Student: Which surface of the target does the binder cover?

Tutor: The target is an acylphosphatase from Verrucomicrobiota, and the binder lies along an exposed strand and across the neighboring helices. Nothing here has been made or tested; structures and outcomes alike are computed.

Student: Here is the target: MKAVQVFYEGRVQGVGFRYSVRQIAKGFNVTGWVRNLADGRVELQVSGEAEEVSAFLEGIRQSDLGSLIKKESENALATPPDSRCATGGGFGRDQSARQQ

And the starting minibinder, our first template: QNFGGPPSENDPNAVRFPKYKGIQVPLRQKPIEVDGKKAYKLHVQYIVNGEVVATMDVIFKKKISPKLLFEIRMKGRHLSPEELKALLEKLKNQ

A model of the two together, with the target as the first chain:
Amino acid sequence: MKAVQVFYEGRVQGVGFRYSVRQIAKGFNVTGWVRNLADGRVELQVSGEAEEVSAFLEGIRQSDLGSLIKKESENALATPPDSRCATGGGFGRDQSARQQ
Amino acid sequence: QNFGGPPSENDPNAVRFPKYKGIQVPLRQKPIEVDGKKAYKLHVQYIVNGEVVATMDVIFKKKISPKLLFEIRMKGRHLSPEELKALLEKLKNQ
């Protein structure tokens, strides 16, 4: 799993950039969103298998959107730790050999 | 503290990605060995509502070019499983 935040600068607002990114995302097994920022940038946050995320980001650069991007800034995101990872059982004080 | 969660569903500045559904052709073939010779496996998954509901393995004698594999992946999302299987079997025999 890989999670990244990307900021795009350039002709990225008012040109259908967000919806074009969404259309590209349909071709990859990724989760995320893209939004306009008040300062004129576009923010993308995306997660998935590292191979899928990397291919998605390259897909944006290789599309018609690539010529609109003047600057791209990428930050790694931390996945929040699970406070309670479901073991499948909930109240699992059961035998340790049980597997589902 | 944690970086904020996803934008609210009503945020007019945000666009969320849909959940993946349909046929997922992998981005790479897996090298394998068949009868002592190199071969290349595609592990194709059919995904409904985020869950794998079927799989198909297709074995090729030669690598498919990365461009063709990506094209198959993109087109495969609009094909039935049977149509994709027929396409891949055709390519396998070239």

My swaps are all in the binder, and the partners they touch are the target's. Briefly: F to Q at position 17 with R to N at position 28, and binding? F17 nestles among V21, A25, L44, V46 and F56, while R28 forms a salt bridge with E51.

Tutor: Predicted binding falls sharply, with no reliable pose. Polar glutamine probably suits that greasy pocket poorly, but the charge pair goes too, so either swap could be responsible.

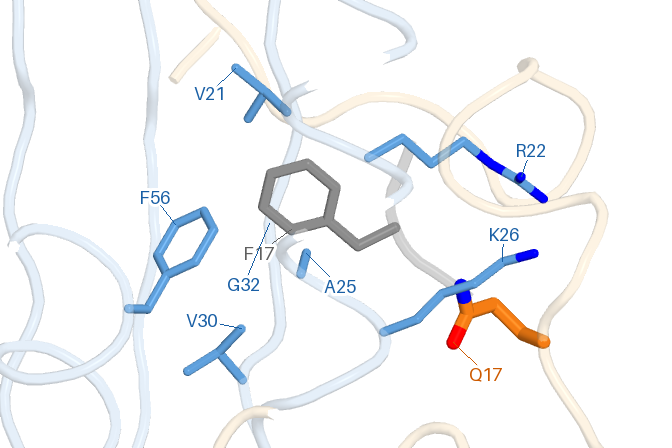
F to Q at position 17, overlaid on the template's pose near target A25 and F56, with the old side chain gray, the new orange and the target blue. Throughout, dashed lines are the polar contacts of just the one model drawn; some don't hold up in repeat predictions, and the text doesn't count them.

Student: Consider P to L at position 7 with M to L at position 74. P7 rests on W33, and M74 on G27. Do they raise, lower or preserve binding?

Tutor: They lower it in the model. L7 still meets W33, but L74 loses its hold, as do the binder's P6 and P12. A looser loop or leucine's shorter reach could explain it.

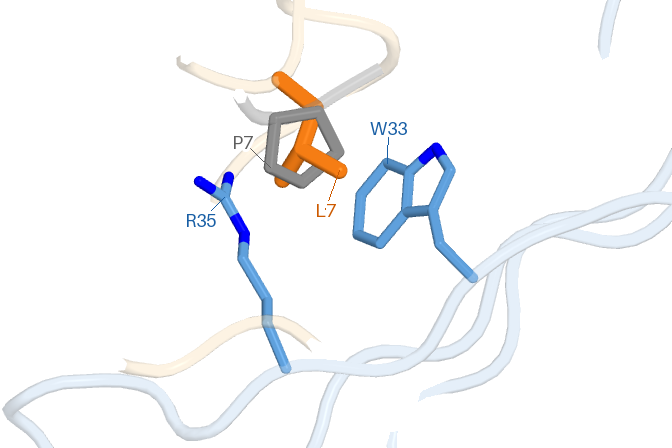
P to L at position 7, beside target W33 and R35.

Student: What happens with K to L at position 21, E to K at position 51 and R to M at position 77? Only R77 makes steady contact, touching G27 and hydrogen-bonding to the backbone of K26.

Tutor: Binding probably improves, and this mutant becomes the template. The pose shifts, M77 lies against target K26 and G27, and binder F17 gains V30 and T31. Removing a positive charge beside a lysine may help, though no swap is isolated.

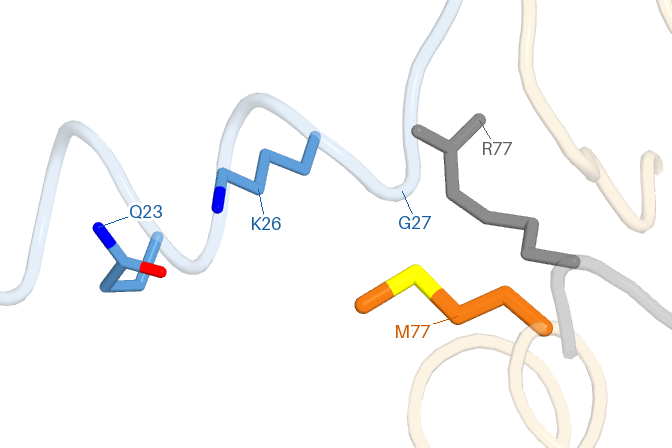
R to M at position 77, beside target K26 and G27.

Student: Should I prioritize V to W at position 15 with R to H at position 73? V15 touches R18 and R22 and pairs backbones with V34. R73 touches F28, bonds to G27's backbone and forms a salt bridge with E52.

Tutor: No, predicted binding plunges and the pose becomes uncertain. Tryptophan may crowd the strand pairing, and histidine lacks arginine's reach and dependable charge.

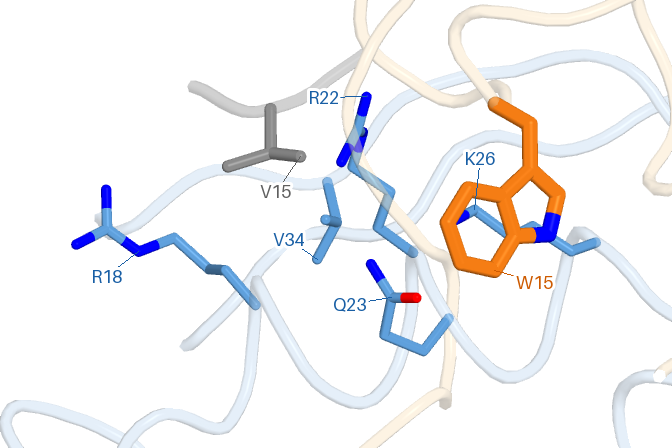
V to W at position 15, overlaid on the template's pose near target R18, R22 and V34.

Student: Statement: R to I at position 16, Q to M at position 24 and R to L at position 73 would impair recognition. R16 sits near the like-charged R93, Q24 grazes K26, F28 and N29, and R73 holds G27, F28 and E52. True?

Tutor: True, and severely, by prediction. No convincing pose emerges. Leucine cannot make R73's polar bonds, which may outweigh any relief from repulsion.

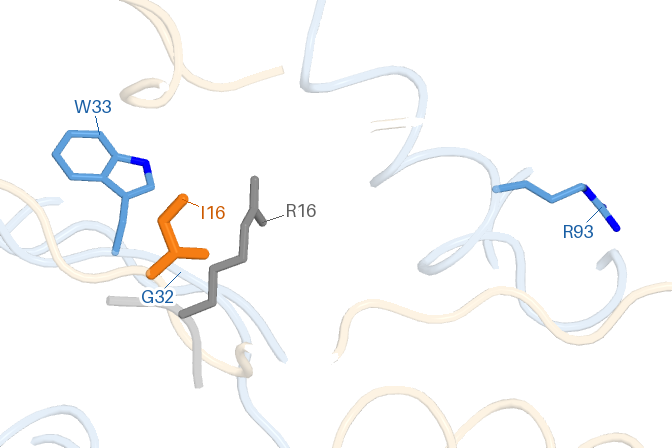
R to I at position 16, with target W33 and R93.

Student: Briefly: P to A at position 26, and binding? The proline only brushes E52.

Tutor: Modelled binding is badly impaired, with no trustworthy pose. So faint a contact doesn't explain it; proline may help shape the binder's strand.

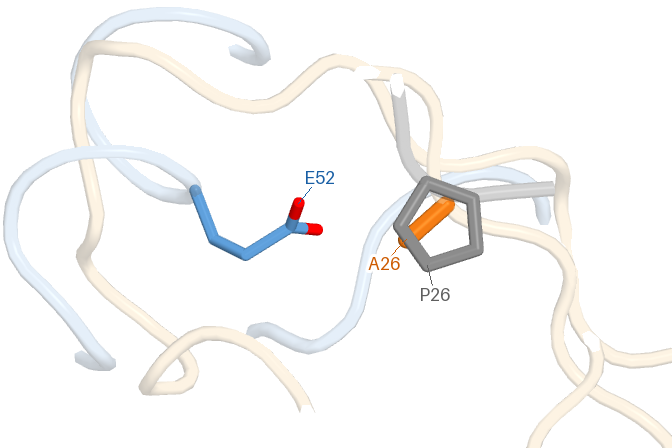
P to A at position 26, overlaid on the template's pose near target E52.

Student: Consider R to E at position 16, near R93, with R to S at position 73, which holds G27, F28 and E52. Which way does binding go?

Tutor: Far down in the prediction, without a dependable pose. Glutamate could attract target R93, but serine is probably too short to replace R73's bonds.

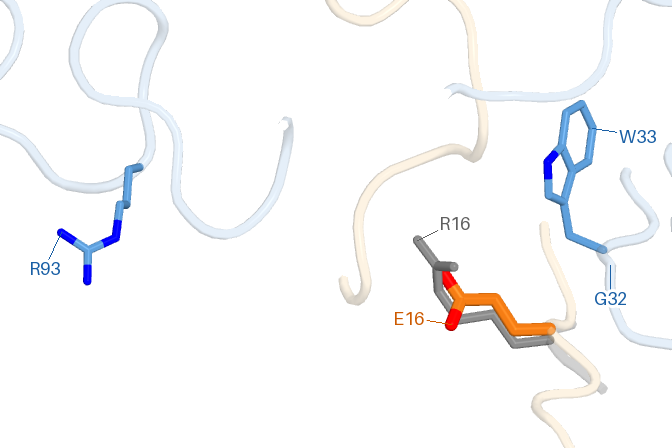
R to E at position 16, with target W33 and R93.

Student: What happens with Q to N at position 24 and F to L at position 70? Q24 skims K26, F28 and N29, while F70 sits among I24, F28, G59, Q62 and S63.

Tutor: Binding probably deteriorates. N24 gains hydrogen bonds to the target backbone, but the pose shifts, L70 misses I24 and S63, and binder P66 and K67 release Q62. The smaller side chain may fill that patch less well.

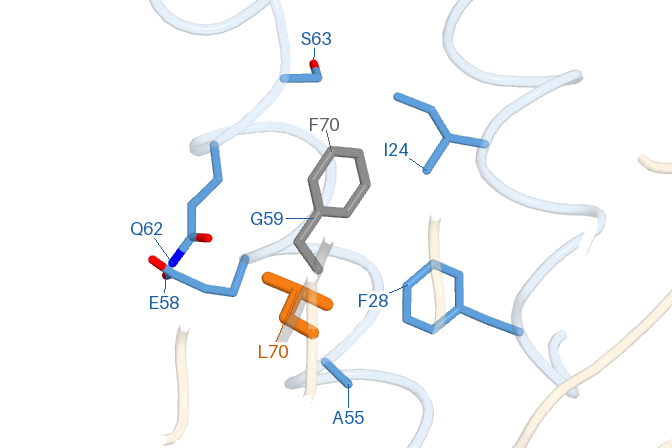
F to L at position 70, among target I24, F28, Q62 and S63.

Student: Should I prioritize H to Y at position 78? The histidine has no lasting partner.

Tutor: Yes, predicted binding rises, and this becomes the template. Tyrosine has no lasting partner either. Binder Q24 gains F28 while M74 loses it, which hardly explains the improvement.

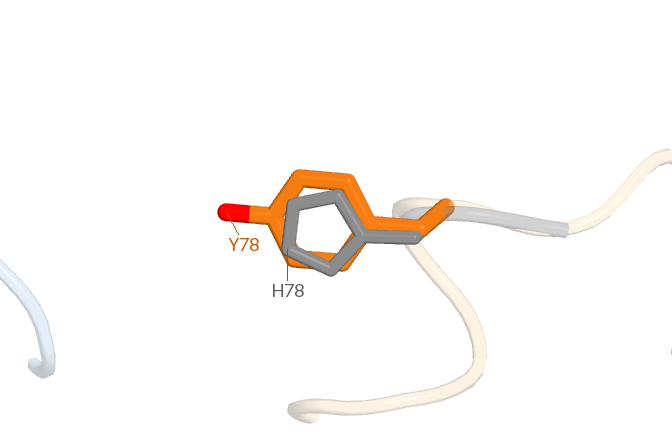
H to Y at position 78, with no target residue close enough to draw.

Student: Statement: P to K at position 26 with A to K at position 54 would impair recognition. P26 brushes E52, and A54 makes no steady contact. True?

Tutor: Not true; recognition is expected to improve, and the template takes both. Binder K26 lies against E52, and M74 settles onto G27 and F28. Lysine may offer reach and charge that alanine lacked at 26, so proline is not indispensable, though K54 could contribute indirectly.

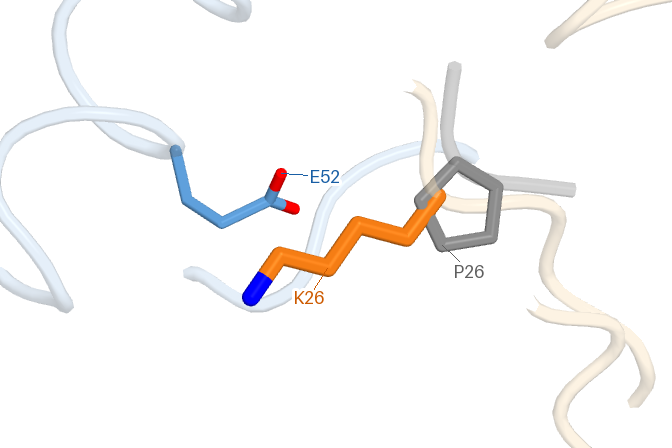
P to K at position 26, beside target E52.

Student: Briefly: F to L at position 3, A to M at position 14 and R to K at position 73? F3 has a backbone hydrogen bond to R35, A14 grazes R18, V34 and R35, and R73 holds G27, F28 and E52.

Tutor: They greatly impair predicted binding. L3 lets go, and M14 presses on W33 and R35. K73 keeps G27 and F28 but loses the E52 salt bridge, hinting that charge alone is insufficient, though the other swaps may share the blame.

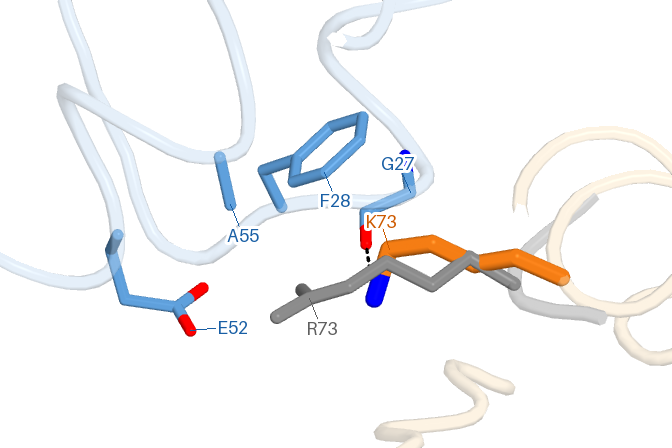
R to K at position 73, near target G27, F28 and E52.

Student: Consider G to D at position 4, which just reaches R35. Does it raise, lower or preserve binding?

Tutor: It roughly preserves modelled binding, so the template stays. Aspartate finds no steady partner, perhaps because this loop is mobile.

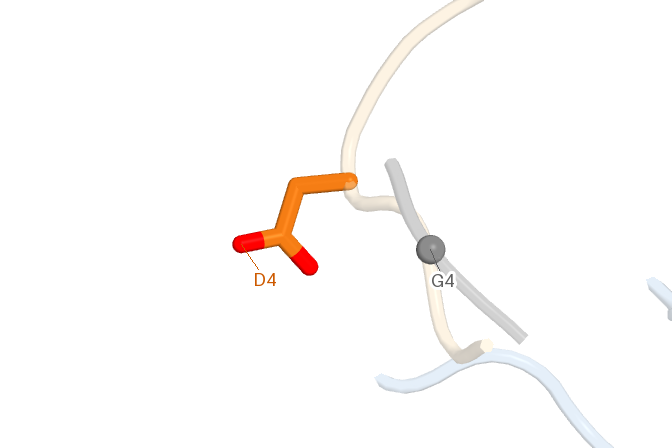
G to D at position 4, with the old binder overlaid on the new pose and no target residue close enough to draw.

Student: What happens with N to E at position 2, which hydrogen-bonds to Q5?

Tutor: Binding probably stays level, and the template stands. That bond disappears, as do binder M74's contacts with G27 and F28, suggesting they matter little here.

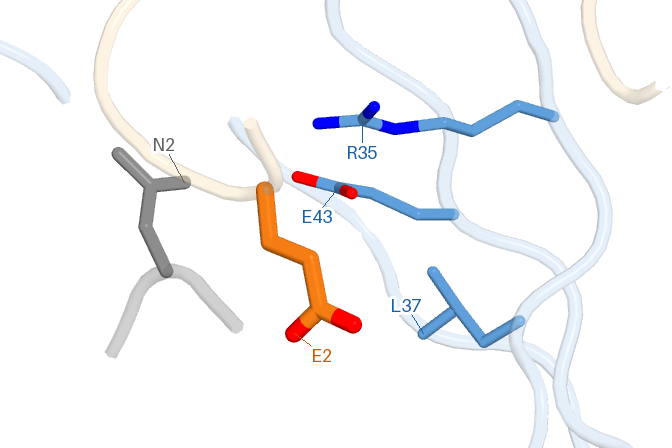
N to E at position 2, with the old binder overlaid on the new pose near target R35, L37 and E43.

Student: Should I prioritize D to F at position 11 with R to Y at position 73? D11 skims R35, and R73 holds G27, F28 and E52.

Tutor: No, predicted binding falls steeply, leaving no credible pose. Tyrosine cannot form the salt bridge, a likely cause, although F11 may hurt too.

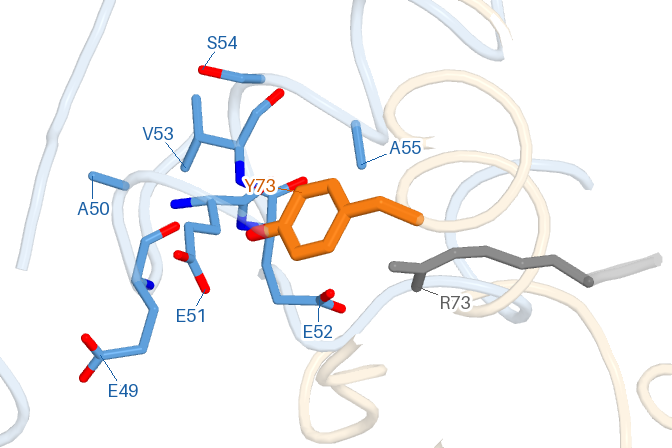
R to Y at position 73, overlaid on the template's pose near target E51, E52 and A55.

Student: Statement: A to L at position 14 would impair recognition. The alanine grazes R18, V34 and R35. True?

Tutor: True, in the model. Leucine gains W33 and R35, but binder M74 and M77 lose G27. Bulk here may lever the binder's helix away, which would also fit the methionine mutant.

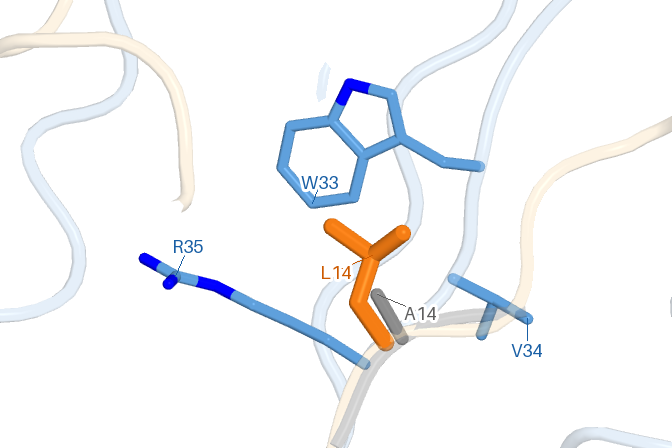
A to L at position 14, beside target W33, V34 and R35.

Student: Briefly: F to L at position 3, P to D at position 6 and K to S at position 19? F3 bonds to R35, P6 brushes W33, and K19 skims N29, V30 and T31.

Tutor: No clear predicted effect, so the template is kept. The pose shifts, L3 loses R35, S19 only grazes T31, and D6 hydrogen-bonds to W33. Gains and losses may cancel.

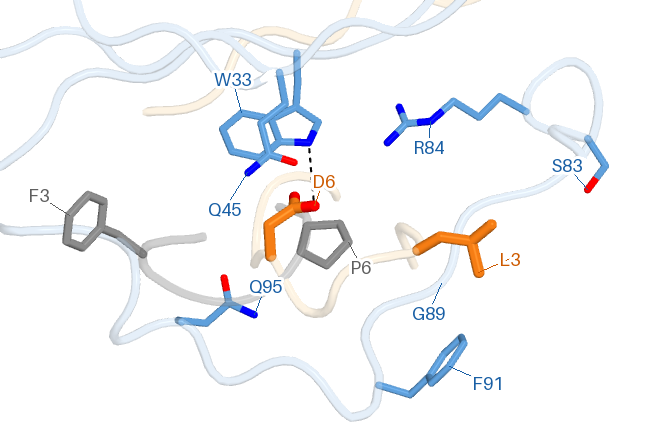
P to D at position 6 and F to L at position 3, with target residues including W33 and Q45.

Student: Consider Y to H at position 20, which leans on target K26. Is binding raised, lowered or preserved?

Tutor: It is about preserved in the prediction, and the template stays. Histidine leans on the same lysine, so either ring seems adequate.

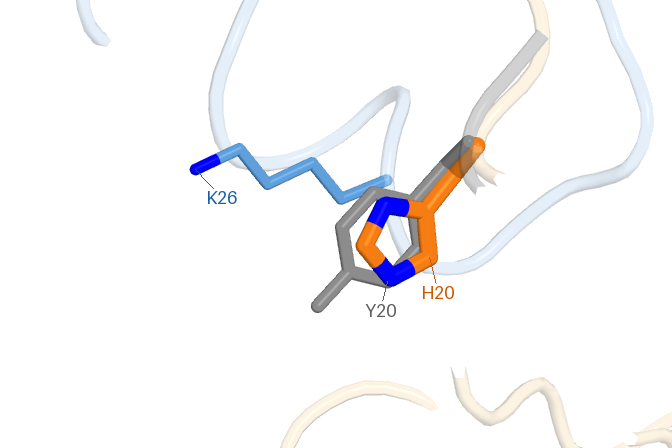
Y to H at position 20, beside target K26.

Student: Which design is best overall?

Tutor: The template carrying L21, K26, K51, K54, M77 and Y78. Its predicted binding is far better than at the start, with a confidently modelled interface.

Its sequence is: QNFGGPPSENDPNAVRFPKYLGIQVKLRQKPIEVDGKKAYKLHVQYIVNGKVVKTMDVIFKKKISPKLLFEIRMKGMYLSPEELKALLEKLKNQ

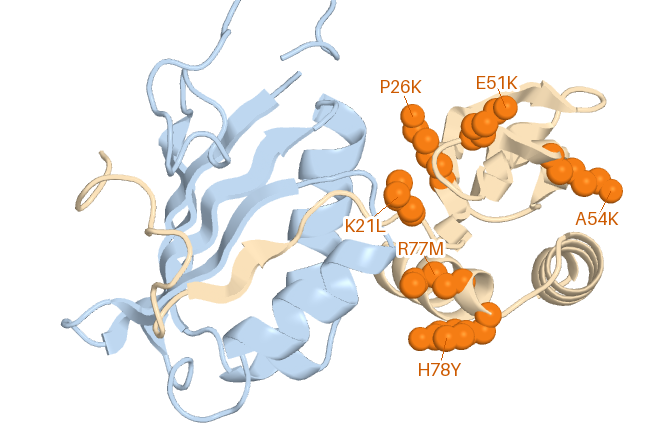
The final complex, with the target pale blue, the binder pale orange and the changed side chains as orange spheres.

Student: So what does this target want?

Tutor: The predictions favor a binder strand pairing with target G32, V34 and N36, with small alanine at 14, compact valine at 15 and phenylalanine at 17 filling the hydrophobic pocket. On the binder's helix, they favor phenylalanine at 70 against target I24 and F28, arginine at 73 bridging G27 and E52, and methionine at 77. Binder K26 and R28 suit the target's acidic E52 and E51. Most of these preferences are inferred from combined swaps.

Avoid bulk at 14, alanine at 26 and replacing R73: every mutant lacking that arginine fares far worse in the model, though each carries other swaps. Binder positions 2, 4 and 20 look more forgiving.